# Nanobody design against an archaeal HicA family toxin

The target was a type II toxin-antitoxin system HicA family toxin from Archaea.

Target sequence: MMKLPVISGKEMAKFLAGLGFMQIGQRGSHVIFLKEIAGRRCKPVVPLHSELAPGTLLSIIKQAGMTRKEFMELYYKR

Starting nanobody, numbered sequentially: ELQLVESGGGLVQAGGSLTVSCAASGFTFSSVVMGWSRQAPGKERELVAYIDKGGSTYYEDTVKGRFTISRDNAKNTLYLQMNSLKPEDTAMYYCARLSTGPDWETYWGQGTQVTVSG

Backbone model:
């Protein structure tokens, strides 16, 4: 069973950008992204912390319109 | 050196129209996604519209049907035509070069002020 990676907010931001998410704003240390998927607008918010807590990472994954499984496949396929 | 210079802002009456422009330089304009954001006093910057390389457009719901984004690749110029303006459209309007691929940072211009009275 693969575990969620331990990654920084900047690494997660780079990952989302590689999936076609675009930065549309920033609120303090939080970067706001946008991607339109099947007519739905997904707006994940990524804290630029040096390490994302697992619950925070899962929340970002959901906001990005992915399941945990989809994220894991894309992340470890790199 | 990347430059985004907005112009065309001003004071306009509610219900009126205004076009803002952005002159771009220092990058291959035709190969990037361009957009407009705005920031009203006391509010966060919000994306208004973007236009991709192929001319496909996106609009926030609050401006859809009233605003039109366009680009002229020959002139390296981005436009936002704003119709049926409302006082809530009052903001500083920023030209944006949106990121592509893993380089996630967006580049912004200095902005042009649009003020809608009445």
């Amino acid at each position: 069973m693969m575990k969620l990676p331990v990654i920084s907010g900047k690494e997660m931001a780079k990952f989302l950008a590689g999936l076609g998410f675009m930065q549309i704003g920033q609120r303090g240390s939080h970067v706001i992204f946008l991607k339109e998927i099947a007519g739905r607008r997904c707006k994940p918010v990524v804290p630029l912390h040096s390490e994302l807590a697992p619950g925070t990472l899962l929340s970002i994954i959901k906001q990005a319109g992915m399941t945990r499984k989809e994220f894991m496949e894309l992340y470890y396929k790199r | 050196e990347l430059q985004l210079v907005e112009s065309g802002g001003g004071l306009v009456q509610a219900g009126g129209s205004l076009t803002v422009s952005c002159a771009a330089s220092g990058f291959t304009f035709s190969s990037v996604v361009m957009g407009w954001s705005r920031q009203a006093p006391g509010k966060e910057r919000e994306l208004v519209a973007y236009i991709d390389k192929g001319g496909s457009t996106y609009y926030e719901d609050t401006v859809k049907g009233r605003f039109t984004i366009s680009r002229d690749n020959a002139k390296n110029t981005l436009y936002l035509q704003m119709n049926s303006l409302k006082p809530e459209d009052t903001a500083m309007y920023y030209c944006a070069r949106l990121s592509t691929g893993p380089d996630w940072e967006t580049y912004w211009g200095q902005g042009t002020q649009v003020t809608v009275s009445g």

All structures and outcomes here came from computed predictions of the interface, not from measurements.

## Step 1

The binder received Y50A and T106S. In CDR2, Y50 had rested against target M22, while T106 in CDR3 had packed against target Q23 and hydrogen-bonded with it.

Predicted binding was far weaker, and the start remained the working design. The variant could not be placed reliably on the target. Losing the ring beside target M22, the threonine methyl or both may have loosened the fit.

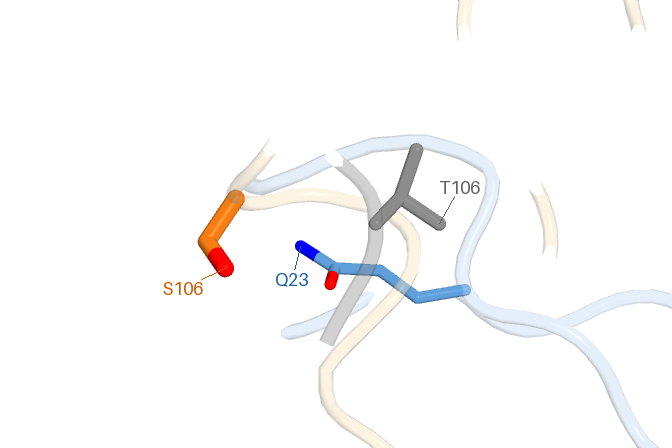
T106S overlaid on the earlier pose, with the old side chain gray, the new one orange and target Q23 blue. The close-ups each come from a single predicted structure, whose polar contacts are dashed; some don't hold up in repeat predictions, and the text doesn't count them.

## Step 2

S99M, E105N and T106Y all altered CDR3. S99 had grazed target F21, M22 and Q23, while E105 had brushed the same glutamine that T106 bonded with.

The swaps made predicted binding much weaker. No dependable complex emerged, though the larger methionine and tyrosine may have crowded the target strand.

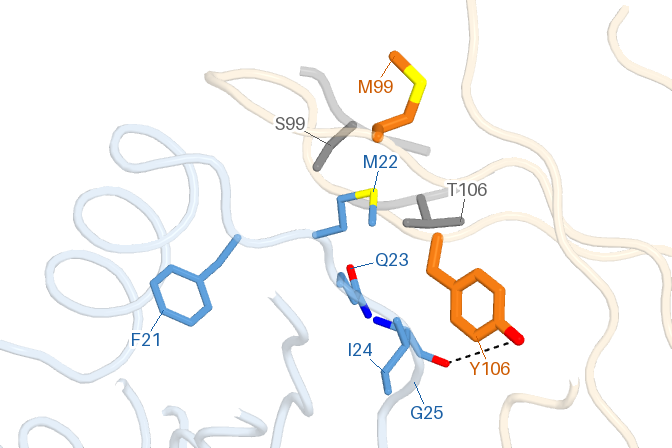
T106Y and S99M beside target F21 through G25.

## Step 3

V33T replaced a CDR1 valine lying against target M22, and G54S changed a CDR2 residue with no lasting contact.

Predicted binding was essentially unchanged, and neither swap was kept. T33 still met target M22, probably because threonine is close to valine in size and branching.

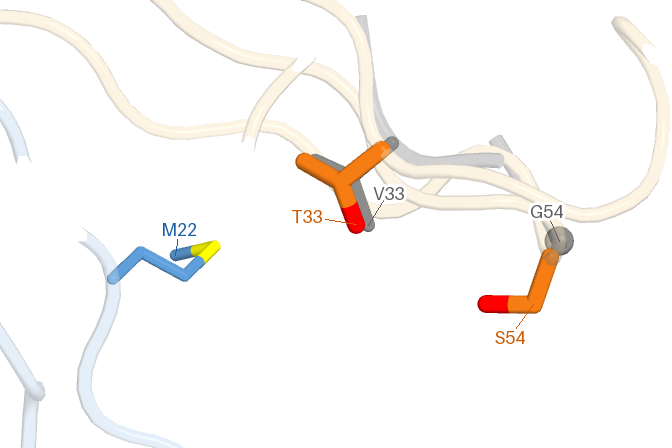
V33T and G54S with target M22.

## Step 4

V33T, at the contact with target M22, was next paired with D52S in CDR2. D52 had no regular partner on the target.

The working design stayed in place, as predicted binding hardly moved. T33 preserved the packing and S52 gained no stable contact, suggesting that the aspartate's charge mattered little.

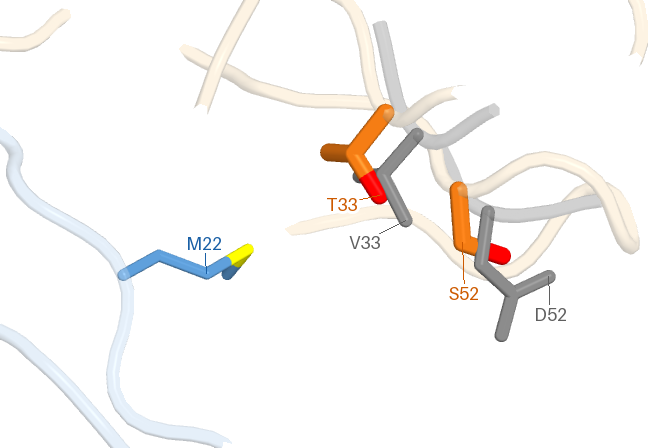
V33T and D52S with target M22.

## Step 5

CDR3 took L98M, T100S and E105K. L98 had packed against target M22, T100 had made no consistent contact, and E105 had skimmed target Q23.

Predicted binding became stronger, and this variant became the working design. The contacts did not explain the gain, since M98 still met target M22, S100 stayed free and K105 only skimmed target Q23. Methionine's flexibility or the charge reversal may have helped, but no swap was tested alone.

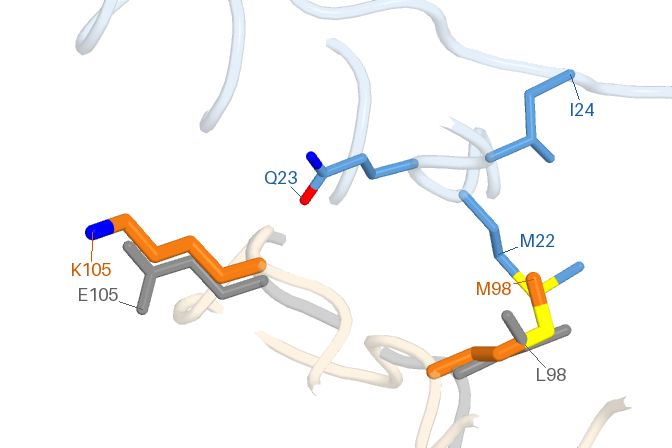
L98M and E105K near target M22, Q23 and I24.

## Step 6

Y59H changed a CDR2 residue at the fringe of target R41, and T106I replaced the threonine bonded to target Q23.

The pair gave weaker predicted binding and was dropped. I106 kept the packing and its own backbone hydrogen bond, but had no hydroxyl to bond with the backbone of target Q23. That loss may have outweighed new packing of binder Y50 with target L34 and binder M98 with target I24, although Y59H could also have contributed.

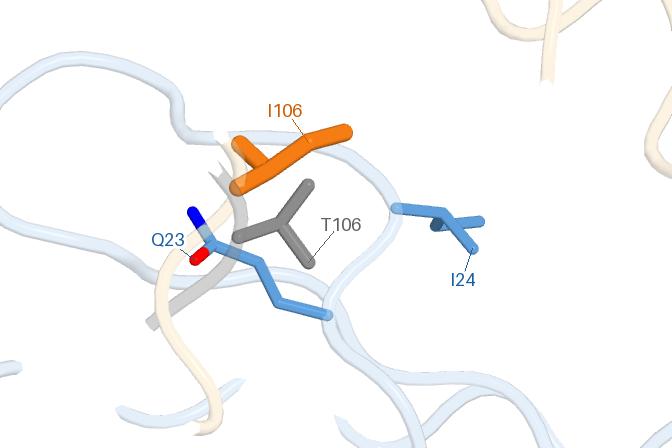
T106I beside target Q23 and I24.

## Step 7

M98L, P102I and W104G came together in CDR3. M98 had lain against target M22, and P102 had grazed target K14. W104 had spanned target A13 and K14 on a helix, Q23, V31 and F33 on strands, and L48 in a loop.

Far weaker predicted binding left the working design unchanged. There was no credible bound structure, but glycine probably left the largely hydrophobic tryptophan site empty.

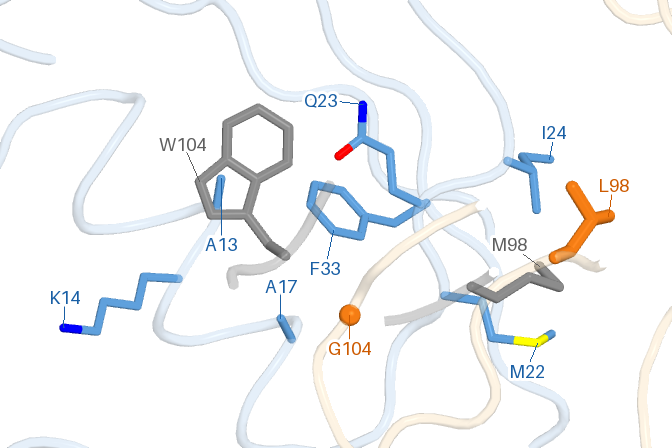
W104G and M98L with target residues including A13, K14, M22 and F33.

## Step 8

The binder swaps were V33R and K105N. V33 had sat against target M22, and K105 had lightly touched target Q23.

Predicted binding was much weaker, so both were discarded. With no trustworthy pose to inspect, one possible cause was that a long, charged arginine fitted poorly beside the target's nonpolar methionine.

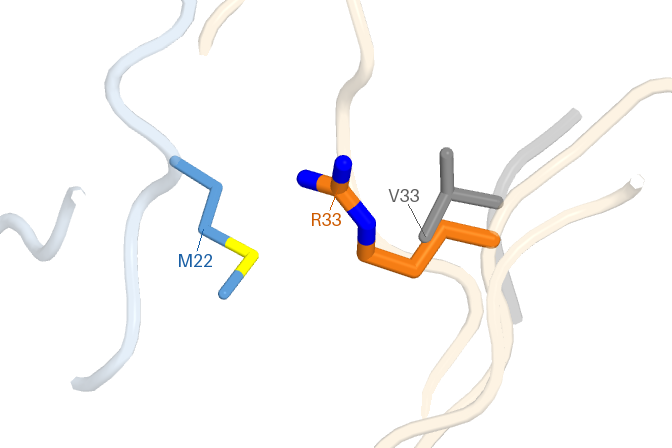
V33R next to target M22.

## Step 9

P102Y, W104Y and K105R changed the binder's tryptophan, seated between the target's helix and strands, and two neighbors that had just reached target K14 and Q23, respectively.

Predicted binding held about level, and the swaps were not adopted. Y104 packed against target A13, K14, V31 and F33 but no longer Q23 or L48, while Y102 and R105 remained peripheral. A smaller aromatic ring apparently covered enough of the site in this combination.

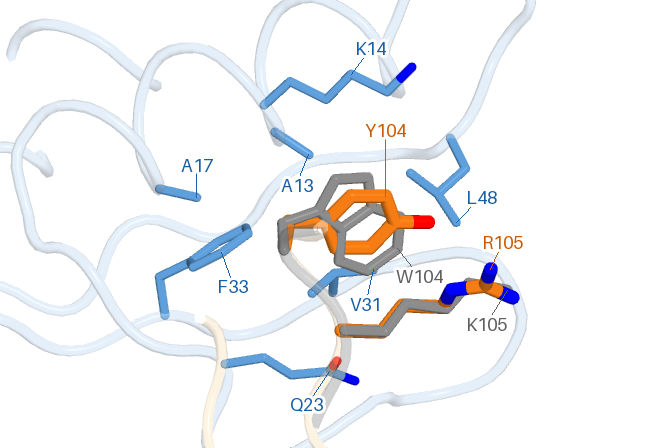
W104Y and K105R with target residues including A13, K14, Q23, V31 and F33.

## Step 10

W104Y was combined with K105P. W104 had occupied the site around target F33, and K105 had brushed target Q23.

This time predicted binding was far weaker, and the variant was set aside. It had no reliable pose. Because Y104 had been tolerated in step 9, the likelier cause was proline restricting the loop's backbone, though that step's other swaps might have compensated for the tyrosine.

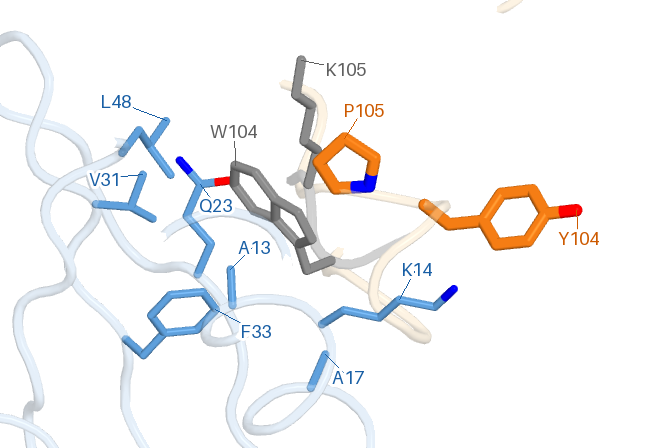
W104Y and K105P overlaid on the earlier pose, near target A13, K14, Q23 and F33.

## Step 11

G101T replaced a CDR3 glycine that had grazed target A17, and W104L replaced the ring lying between the target's helix and strands.

The result was much weaker predicted binding, and neither was retained. The bound arrangement was uncertain. Leucine may have lacked the broad, flat surface this site favored, or branched threonine may have strained the loop.

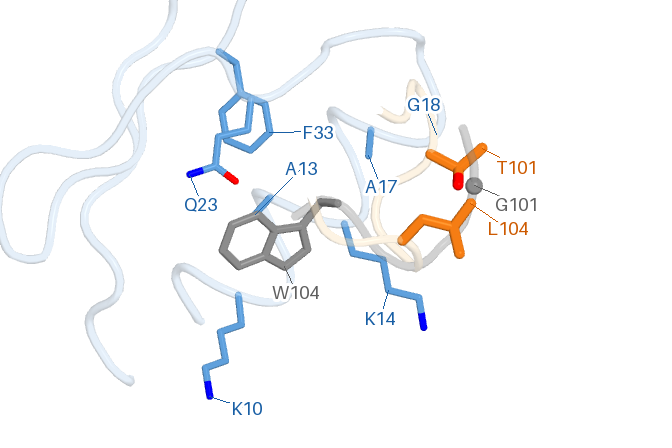
W104L and G101T overlaid on the earlier pose, near target A13, K14, A17 and F33.

## Step 12

V33W and M98I altered binder residues that had both packed against target M22.

The working design stood, since predicted binding was far weaker. No convincing complex was modelled. Tryptophan's bulk or isoleucine's branch near the backbone could have disrupted the close fit around that target methionine.

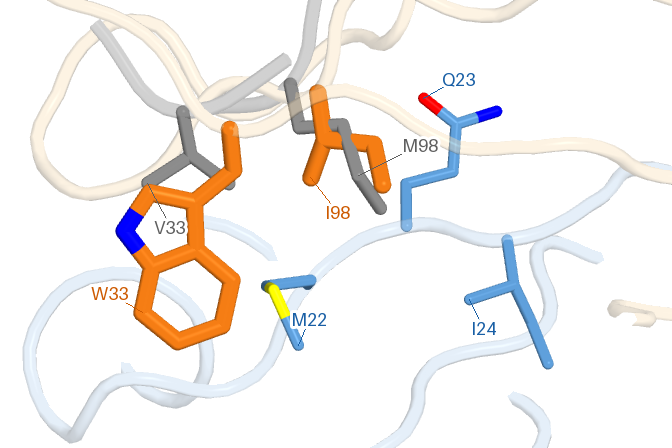
M98I and V33W near target M22, Q23 and I24.

## Step 13

G101E and P102Q changed adjacent CDR3 residues that had lightly touched the target helix at A17 and K14, respectively.

Predicted binding was far stronger, and both swaps entered the working design. E101 only grazed target A17 and G18, and Q102 made no lasting contact. Elsewhere, binder S99 gained packing with target M22 and a hydrogen bond to the backbone of target Q23, while binder W104 stopped packing against that glutamine. Replacing the glycine-proline pair may have let the loop settle better along the strand, though neither swap was isolated.

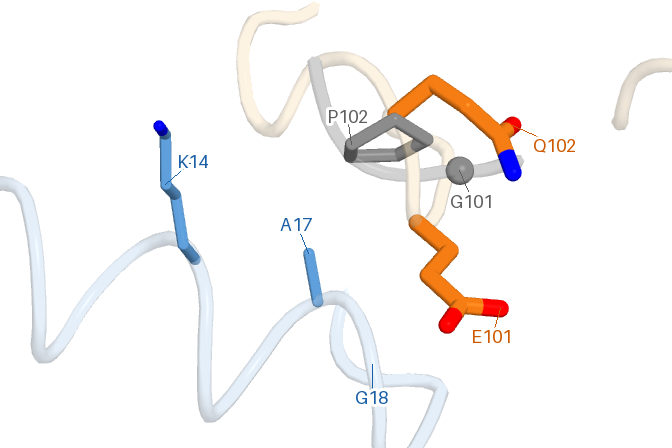
G101E and P102Q with target K14, A17 and G18.

## Step 14

The binder received S99W and K105S. S99 had packed against target M22 and bonded to the backbone of target Q23, a residue K105 had only skimmed.

Much weaker predicted binding ruled the pair out. No pose was dependable, but tryptophan removed the serine hydroxyl and was probably too large so close to the strand.

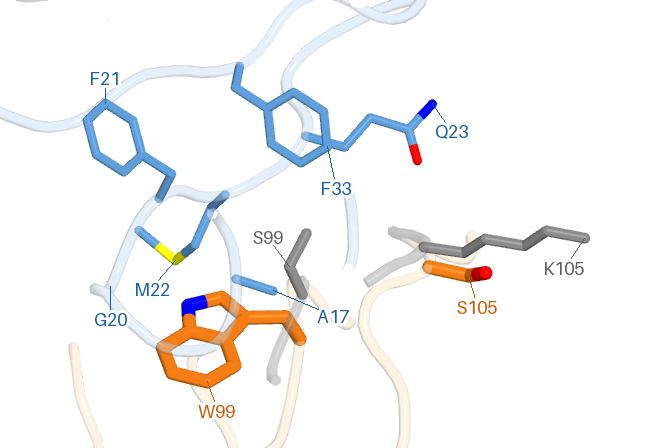
S99W and K105S overlaid on the earlier pose, near target F21, M22 and Q23.

## Step 15

Y50F, M98L and S100M were made together. Binder Y50 and M98 had flanked target M22, and S100 had brushed target A17.

Predicted binding turned far weaker, and none was carried forward. Without a reliable complex, the cause stayed unclear. L98 had been accommodated in the start, which cast more suspicion on the lost tyrosine hydroxyl or the added bulk at binder position 100.

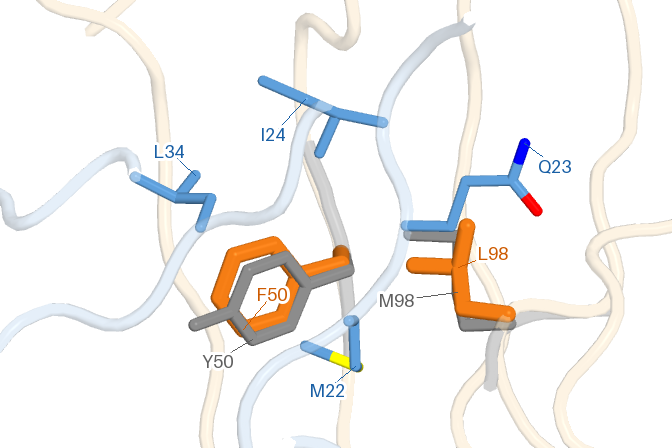
Y50F and M98L overlaid on the earlier pose, near target M22, Q23, I24 and L34.

## Step 16

Y50E and T106L replaced the binder's ring against target M22 and its threonine bonded to target Q23.

These swaps left predicted binding far weaker and were rejected. The variant's placement was unresolved. A charge beside the target methionine and the loss of the threonine hydroxyl were both plausible causes.

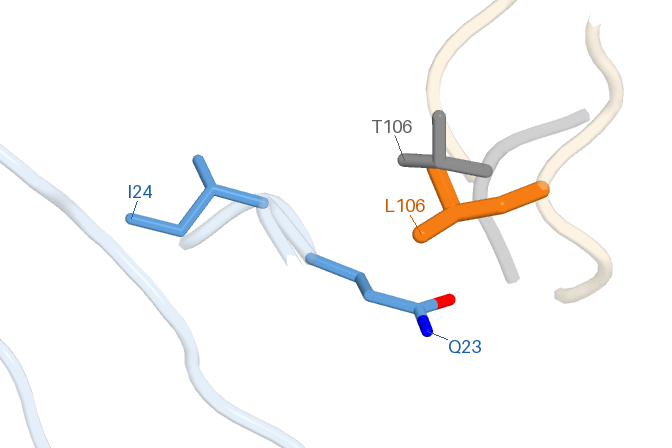
T106L overlaid on the earlier pose, beside target Q23 and I24.

## Final design and what the predictions favored

The best design came from step 13. It carried L98M, T100S, G101E, P102Q and E105K, and its predicted binding was far stronger than the start's.

Final nanobody: ELQLVESGGGLVQAGGSLTVSCAASGFTFSSVVMGWSRQAPGKERELVAYIDKGGSTYYEDTVKGRFTISRDNAKNTLYLQMNSLKPEDTAMYYCARMSSEQDWKTYWGQGTQVTVSG

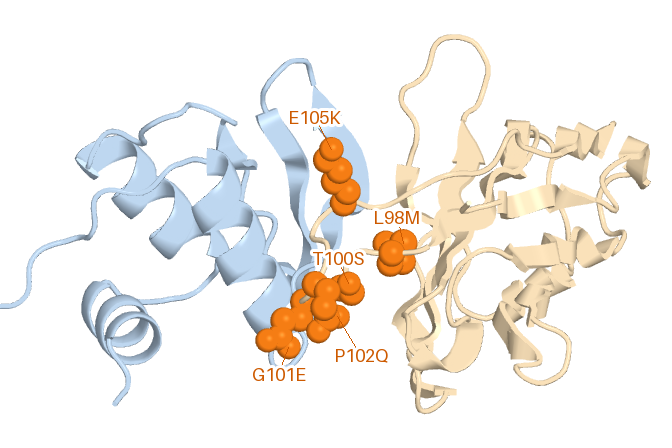
The final complex, with the target pale blue, the binder pale orange and side chains that differ from the start as orange spheres.

The predictions favored uncharged side chains fitted around target M22, supplied by binder V33, Y50, M98 and S99, with threonine also tolerated at 33. Small hydroxyl-bearing residues, binder S99 and T106, suited the backbone of target Q23. The site formed by target A13, K14, V31, F33 and L48 favored an aromatic at binder position 104, either tryptophan or, in one combination, tyrosine. Binder E101 and Q102 were favored as a pair, apparently through loop shape.

Other modelled contacts were never varied. Binder L47 and W108 covered target I24, and binder Y58 met target L34, E36 and R41. Salt bridges joined binder E44 to target R27, and binder E60 and D61 to target R41.

The changes to avoid, each seen only alongside other swaps, were large residues at binder positions 33 or 99, replacement of Y50 or T106, a nonaromatic residue at 104, and proline at 105.